The target was a Rieske domain-containing protein from Pseudomonadota.

Target sequence: MAIHDAGKADELAIGERKLLKLNGEKILLFRLESGYHAVQANCTHLMMPLKKGKLLDGKTLQCPIHRAEFDVASGEVIKWANFPPGIQALNIVRKEKCLKTYAVSVEDGQLSVEV

Starting minibinder sequence: GEVEEAIEEMKEQIPDMVMVGEILLKKLKKKGGSVEEKERAIERGREFFLEMVEYYFEEELEDPEEAKKALEEFEKLFDTEVMEKLRKMIKELQ

Predicted structure:
Amino acid sequence: MAIHDAGKADELAIGERKLLKLNGEKILLFRLESGYHAVQANCTHLMMPLKKGKLLDGKTLQCPIHRAEFDVASGEVIKWANFPPGIQALNIVRKEKCLKTYAVSVEDGQLSVEV
Amino acid sequence: GEVEEAIEEMKEQIPDMVMVGEILLKKLKKKGGSVEEKERAIERGREFFLEMVEYYFEEELEDPEEAKKALEEFEKLFDTEVMEKLRKMIKELQ
């Protein structure tokens, strides 16, 4: 594991995110009321990009394609893929899987992500 | 490069797509589904999945021409690796 520079803490407002590519991994870094959190940038259902997903109630990321919902801070599945109608066939083989999370630290206004 | 990485990511979904297709075909056989119903079902699945793959390439690749090329290349692979297998299975379930 290695520590990577992830930019300045004050460039993100609460509710904002940015996409990073660190050590070959695509990562979404969020600033929430609870602090800074980083998760894998692709949905665990079918690897659809999460960067344009809705942030529900300031803490839950919804996949824009299949509406799987994940707690950003923990990566836990809140609601599995449920859209469009008919997705049930795919969910037979594609079971719930949490998002990978990455440790984020702030030092002197600088963000770092452990990958 | 970036195009090859995106195609490889979608290729990793292929084994599960074969499995989904096989499960659906077995369910249709159990319900007395015709060959025609089975063929229509896997074609709908193909259309559904490839629309999603198109979205994936459009979002992951900056150049629209690269996204179109990636989709065309993946579609051929999907037909060979998934659709041919499922059509063979339809014949075997008769």

All structures and effects on binding described here were computed rather than measured.

The E59→R candidate was built from the starting design, the first baseline, and was predicted to be the weaker binder. On binder helix 2, E59 had formed a salt bridge with target K52 and a backbone hydrogen bond to target K51. Arginine probably faced repulsion from those lysines, though the candidate could not be placed reliably.

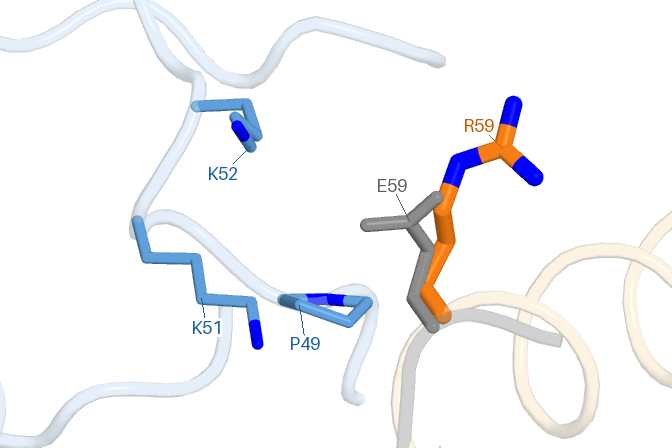
E59→R near target P49, K51 and K52, with the old side chain in gray, the new one in orange and target residues in blue. These views use one predicted model apiece and draw its polar contacts as dashes; the discussion ignores those that don't recur across predictions.

The M52→A candidate showed better predicted binding and became the baseline. Methionine had reached from helix 2 to target L46, M48 and H66, while alanine touched only M48. Binder Y55 gained contact with target P64, and binder E59 with target K51, suggesting that the smaller side chain let the helix settle more snugly.

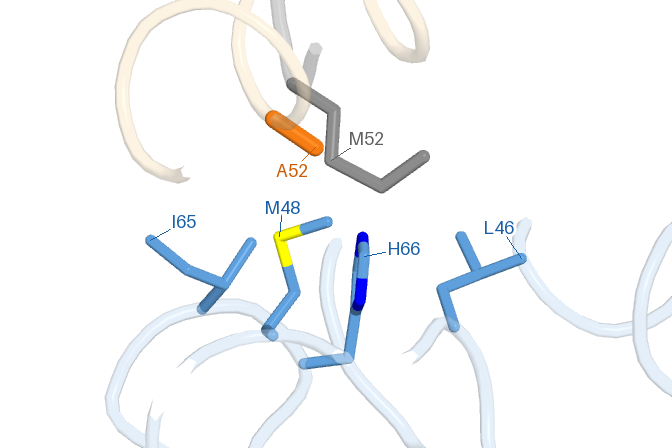
M52→A beside target L46, M48, I65 and H66.

For E9→G/M17→Y, the prediction was impaired binding. Both replacements lay on helix 1: glycine gave up target M47, while tyrosine kept target L90 and added L46. Binder F49 lost its own contact with that L46. Either the bulky ring or glycine's tendency to loosen helices could have been responsible.

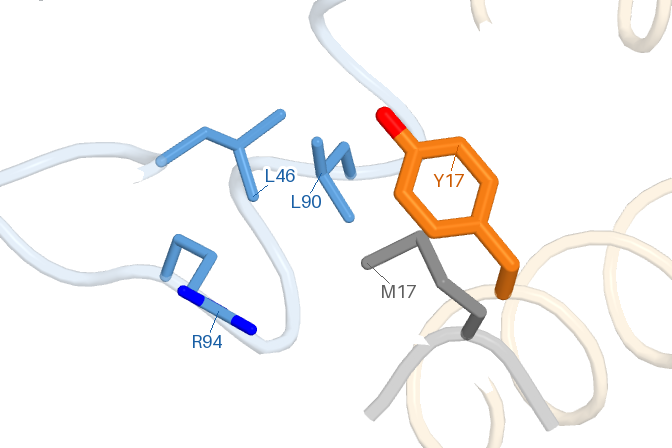
M17→Y among target L46, L90 and R94.

E9→D/D16→F/E60→L was flagged as probably binding far more loosely than the baseline in the prediction. It shortened the side chain resting on target M47 and removed the charges behind two salt bridges, from D16 to target R94 and from E60 to target K26. No dependable pose emerged to show what the new residues did.

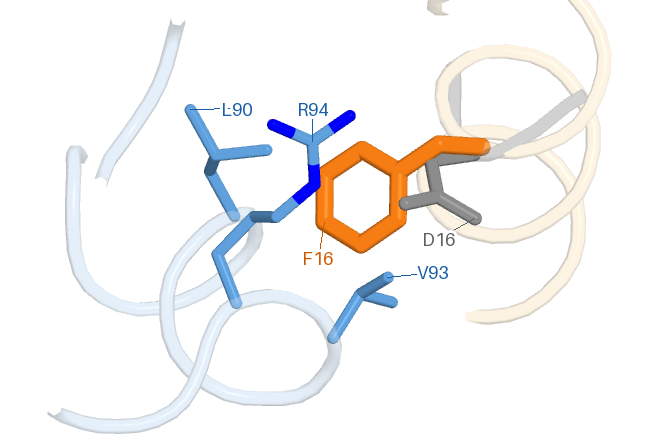
D16→F, overlaid on the earlier design's pose, with target L90, V93 and R94.

I23→Y/E59→Q weakened modelled binding. On helix 1, tyrosine rested against target I92 as isoleucine had. Glutamine preserved the backbone hydrogen bond to target K51 but lost the salt bridge to target K52, a plausible cost, although the larger residue at position 23 may also have mattered.

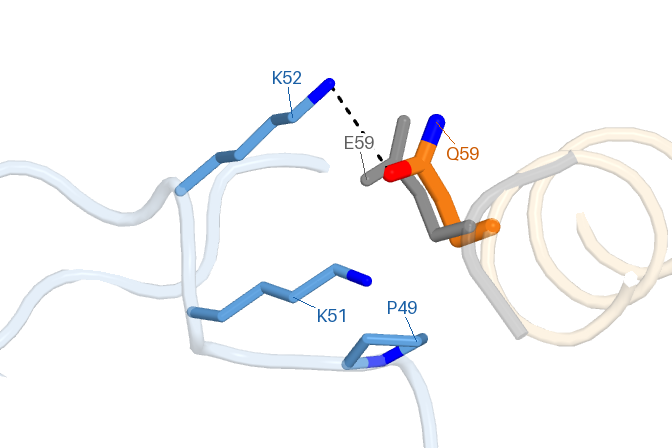
E59→Q alongside target P49, K51 and K52.

Compared with the baseline, F48→N/Y56→T produced looser predicted binding. Both replacements removed aromatic rings from helix 2. Asparagine still met target P84, but where Y56 had covered target M47, M48 and P49, threonine reached only P49. Binder E9, M10 and M17 also lost contacts, suggesting that packing had suffered across both helices.

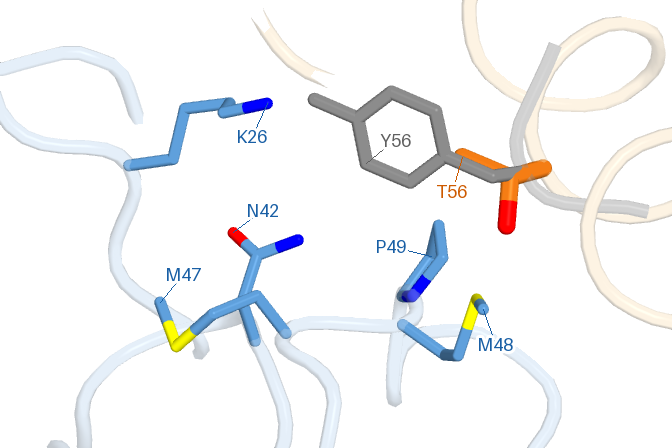
Y56→T with target K26, N42, M47, M48 and P49.

Built from the same baseline, Q13→E was the weaker binder in the prediction. The helix 1 glutamine had hydrogen-bonded to target R94. Glutamate might seem a natural partner for arginine, but the candidate's placement was uncertain, and the contacts offered no explanation.

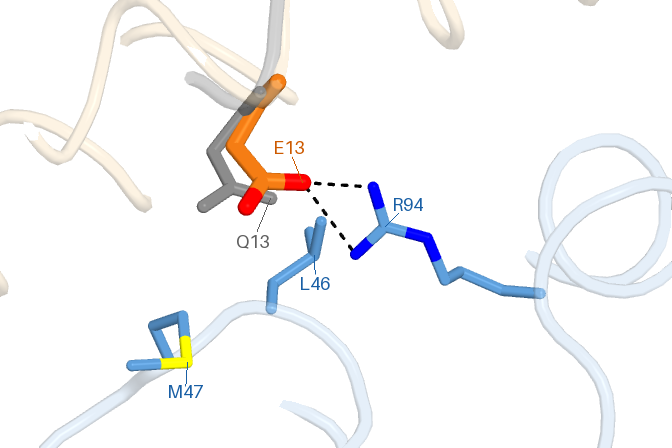
Q13→E near target L46, M47 and R94.

The E9→Q/K69→R/E84→P candidate showed better computed binding, and all three replacements were carried forward. Glutamine kept the contact with target M47 while shedding a charge, which may have suited that nonpolar neighbor, and binder Q13 gained target L46. Binder positions 69 and 84, on helix 3, made no consistent target contact before or after. No single replacement could be credited.

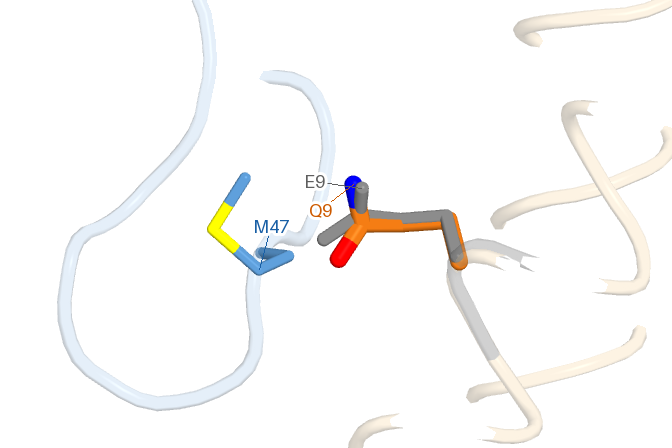
E9→Q next to target M47.

The prediction for Y55→W was impaired binding. Tyrosine on helix 2 had lain against target P49, P64 and I65, and tryptophan kept them all while adding target M48. The contacts did not explain the decline, but touching more of the target was evidently no guarantee of improvement.

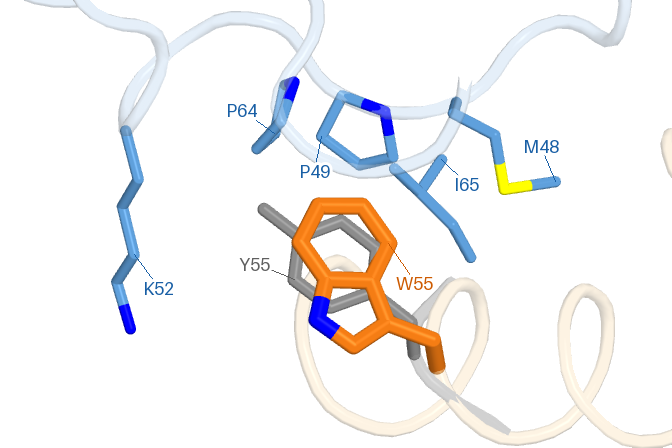
Y55→W among target M48, P49, K52, P64 and I65.

A52→Q/Y55→R/K68→E came out of the prediction as a probably looser binder than the baseline. Glutamine traded target M48 for L46 and a hydrogen bond to target H66. Arginine kept target I65 but lost P49 and P64, while position 68 on helix 3 stayed out of the interface. Binder F48 gained contacts as M10, Y56 and E59 lost some, hinting at an unfavorable shift of helix 2.

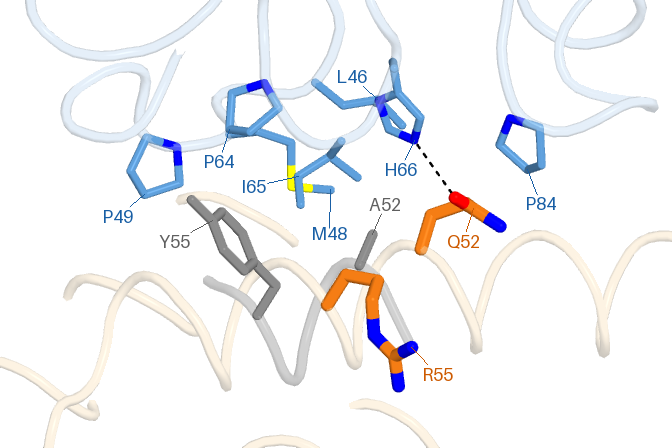
Y55→R and A52→Q with target L46, M48, P49, P64, I65 and H66.

A52→V greatly weakened predicted binding. Valine touched target L46 as well as M48, but binder Q13 and F49 both lost that L46, and binder Y55 lost target P49. The branched side chain probably crowded a spot where alanine had allowed its neighbors to approach.

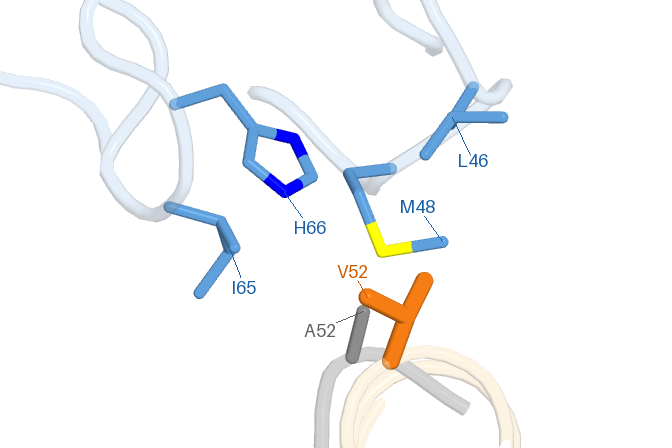
A52→V beside target L46, M48, I65 and H66.

Against the baseline, V20→E/E59→D produced far looser modelled binding, with no trustworthy pose. On helix 1, V20 had sat among target A89, L90 and V93, a nonpolar patch likely to resist a charge. Aspartate kept the charge of E59 but may have been too short for its salt bridges to target K51 and K52.

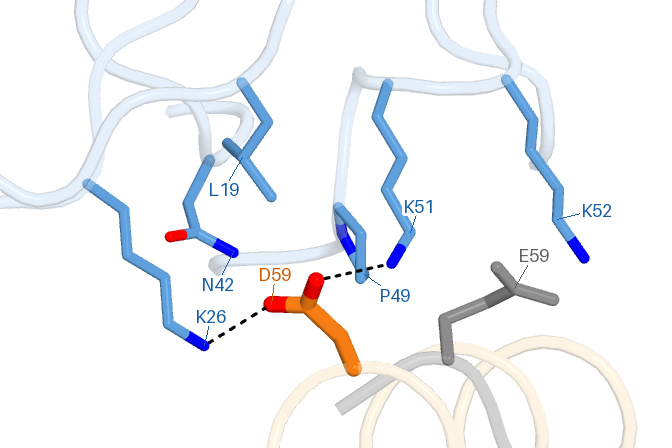
E59→D near target K26, P49, K51 and K52.

The D16→M candidate was predicted to bind about as well as the baseline and was not kept. Methionine exchanged the salt bridge to target R94 for packing against target L46 and L90, retaining V93. Binder Q13 moved its hydrogen bond from target R94 to the backbone of target L46, and binder M17 lost target L90. Gains and losses apparently balanced.

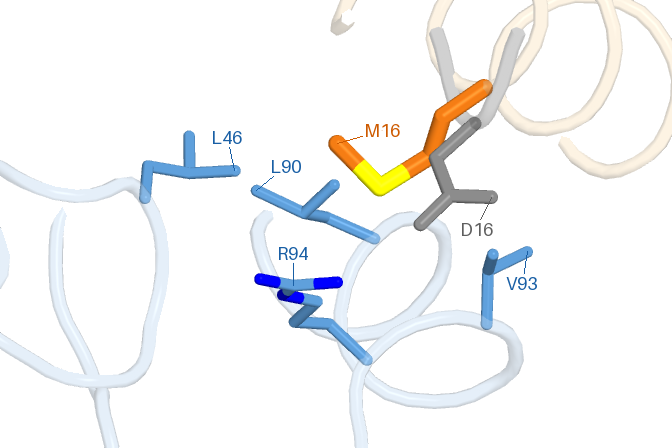
D16→M among target L46, L90, V93 and R94.

The Q9→E/Q13→Y/D16→I candidate showed poorer predicted binding. Glutamate only grazed target M47, while tyrosine covered target L46 and M47. Isoleucine still touched target R94, but that arginine lost both its hydrogen bond from position 13 and its salt bridge from position 16, perhaps too much to give up at once.

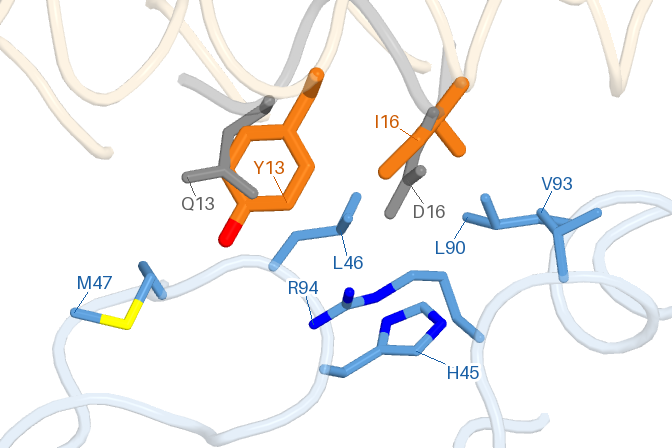
Q13→Y and D16→I with target L46, M47, L90, V93 and R94.

For Q9→Y/F48→Y, the prediction was impaired binding. The tyrosine at position 9 stayed on target M47, and the one at 48 kept target P84 while adding P85. Elsewhere, binder V20 lost target V93, though binder I23 and Y55 gained contacts. These changes gave no clear reason for the result.

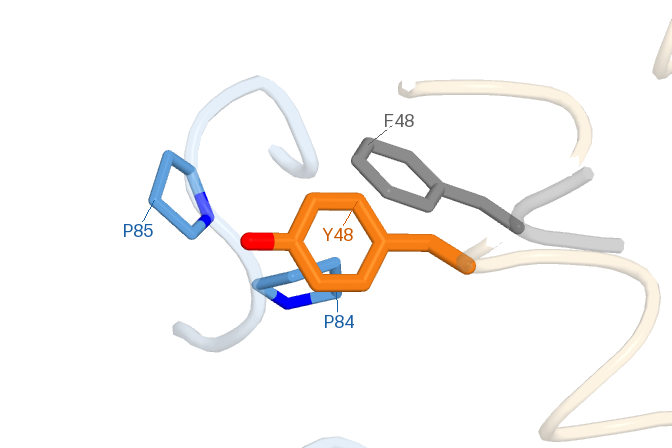
F48→Y beside target P84 and P85.

Q13→F was flagged in the prediction as a probably tighter binder and became the baseline. Phenylalanine gave up the hydrogen bond to target R94 but packed against that residue and target M47, while keeping L46. A nonpolar ring of this size plausibly suited those two greasy side chains and the arginine's long carbon stem.

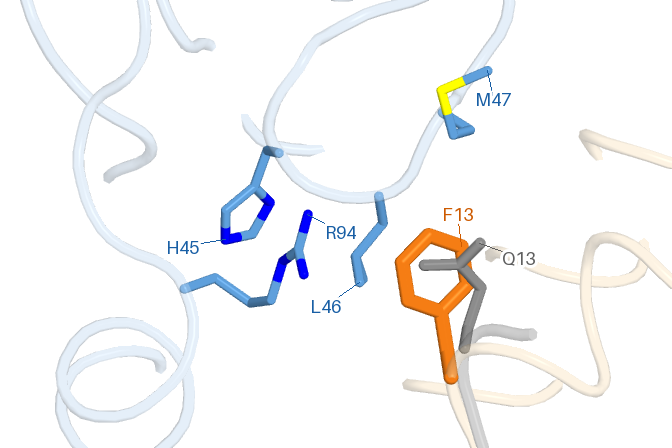
Q13→F among target H45, L46, M47 and R94.

F13→W greatly weakened computed binding. Tryptophan kept target L46, M47 and R94 and added a hydrogen bond to the backbone of L46, while binder Y55 gained one to the backbone of target P49. The contacts did not account for the drop, though the double ring may have been too large to sit comfortably.

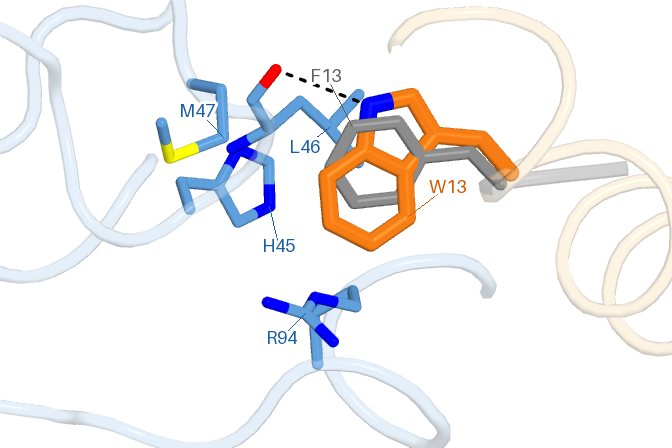
F13→W with target H45, L46, M47 and R94.

Compared with the baseline, F49→Y/A52→G/Y56→A produced far looser predicted binding. On helix 2, the new tyrosine kept target L46, but glycine only brushed target M48 and I65, and alanine at 56 lost target M47. Binder M10 also lost target M48, and binder E59 lost target K51. Trimming two neighboring side chains may have hollowed out the interface, and glycine may have destabilized the helix.

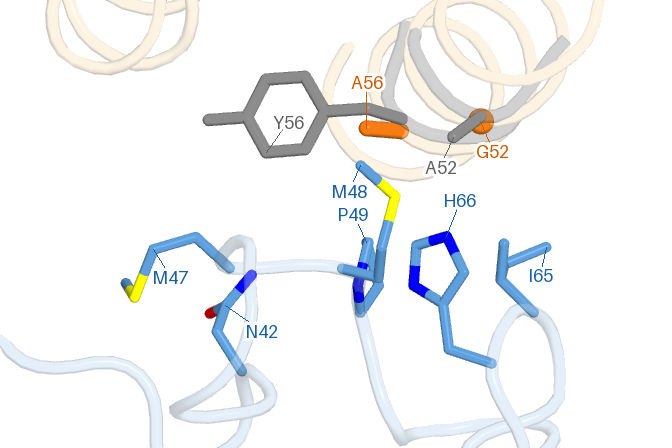
Y56→A and A52→G near target M47, M48, P49, I65 and H66.

Built from the same baseline, V20→A/K27→W was predicted to be the stronger binder, and both replacements were kept. Alanine held only L90 of valine's three target partners, and position 27, further along helix 1, had no lasting target contact before or after. Binder D16 and M17 regained their packing on target R94 and L90, respectively, and binder Y55 hydrogen-bonded to the backbone of target P49. A smaller residue may have let helix 1 move closer, but neither replacement was tested alone.

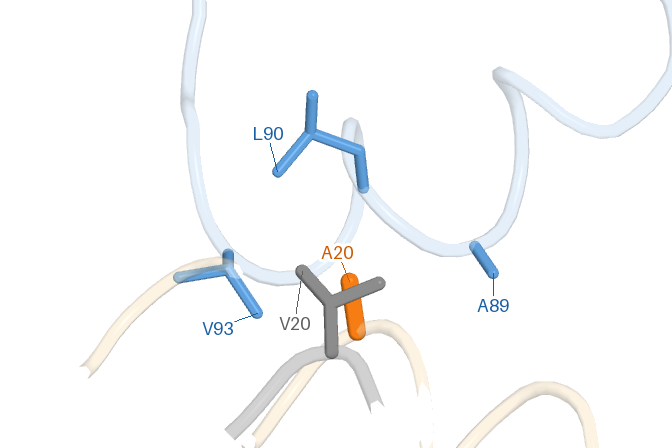
V20→A beside target A89, L90 and V93.

That candidate was the best overall. It carried E9→Q/Q13→F/V20→A/K27→W/M52→A/K69→R/E84→P, had a confidently modelled interface, and was predicted to bind far better than the starting design.

Final sequence: GEVEEAIEQMKEFIPDMVMAGEILLKWLKKKGGSVEEKERAIERGREFFLEAVEYYFEEELEDPEEAKRALEEFEKLFDTEVMPKLRKMIKELQ

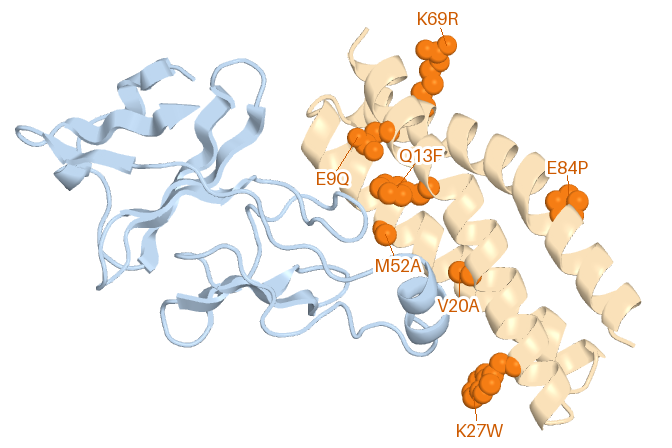
The final complex, with the target in pale blue, the binder in pale orange and side chains that differ from the start as orange spheres.

The predictions favored a binder that covered the target's nonpolar loop from L46 to P49 with side chains of carefully matched size. That meant phenylalanine at binder position 13, tyrosines at 55 and 56, and alanine at 52, supported by binder Q9, M10 and F49. Binder M17, M19, A20 and I23 presented a nonpolar face to the target helix from A89 to V93, while binder F48 met target P84.

Around this core, the predictions favored acids facing the target's basic residues: glutamate at 59 for K52, glutamate at 60 for K26, and aspartate at 16 for R94, although methionine did about as well at 16. They disfavored arginine at 59, glutamate at 13, tryptophan at 13 or 55, and valine or methionine at 52. Candidates that removed the ring at 56 or put a charge at 20 also fared poorly, though always alongside other replacements.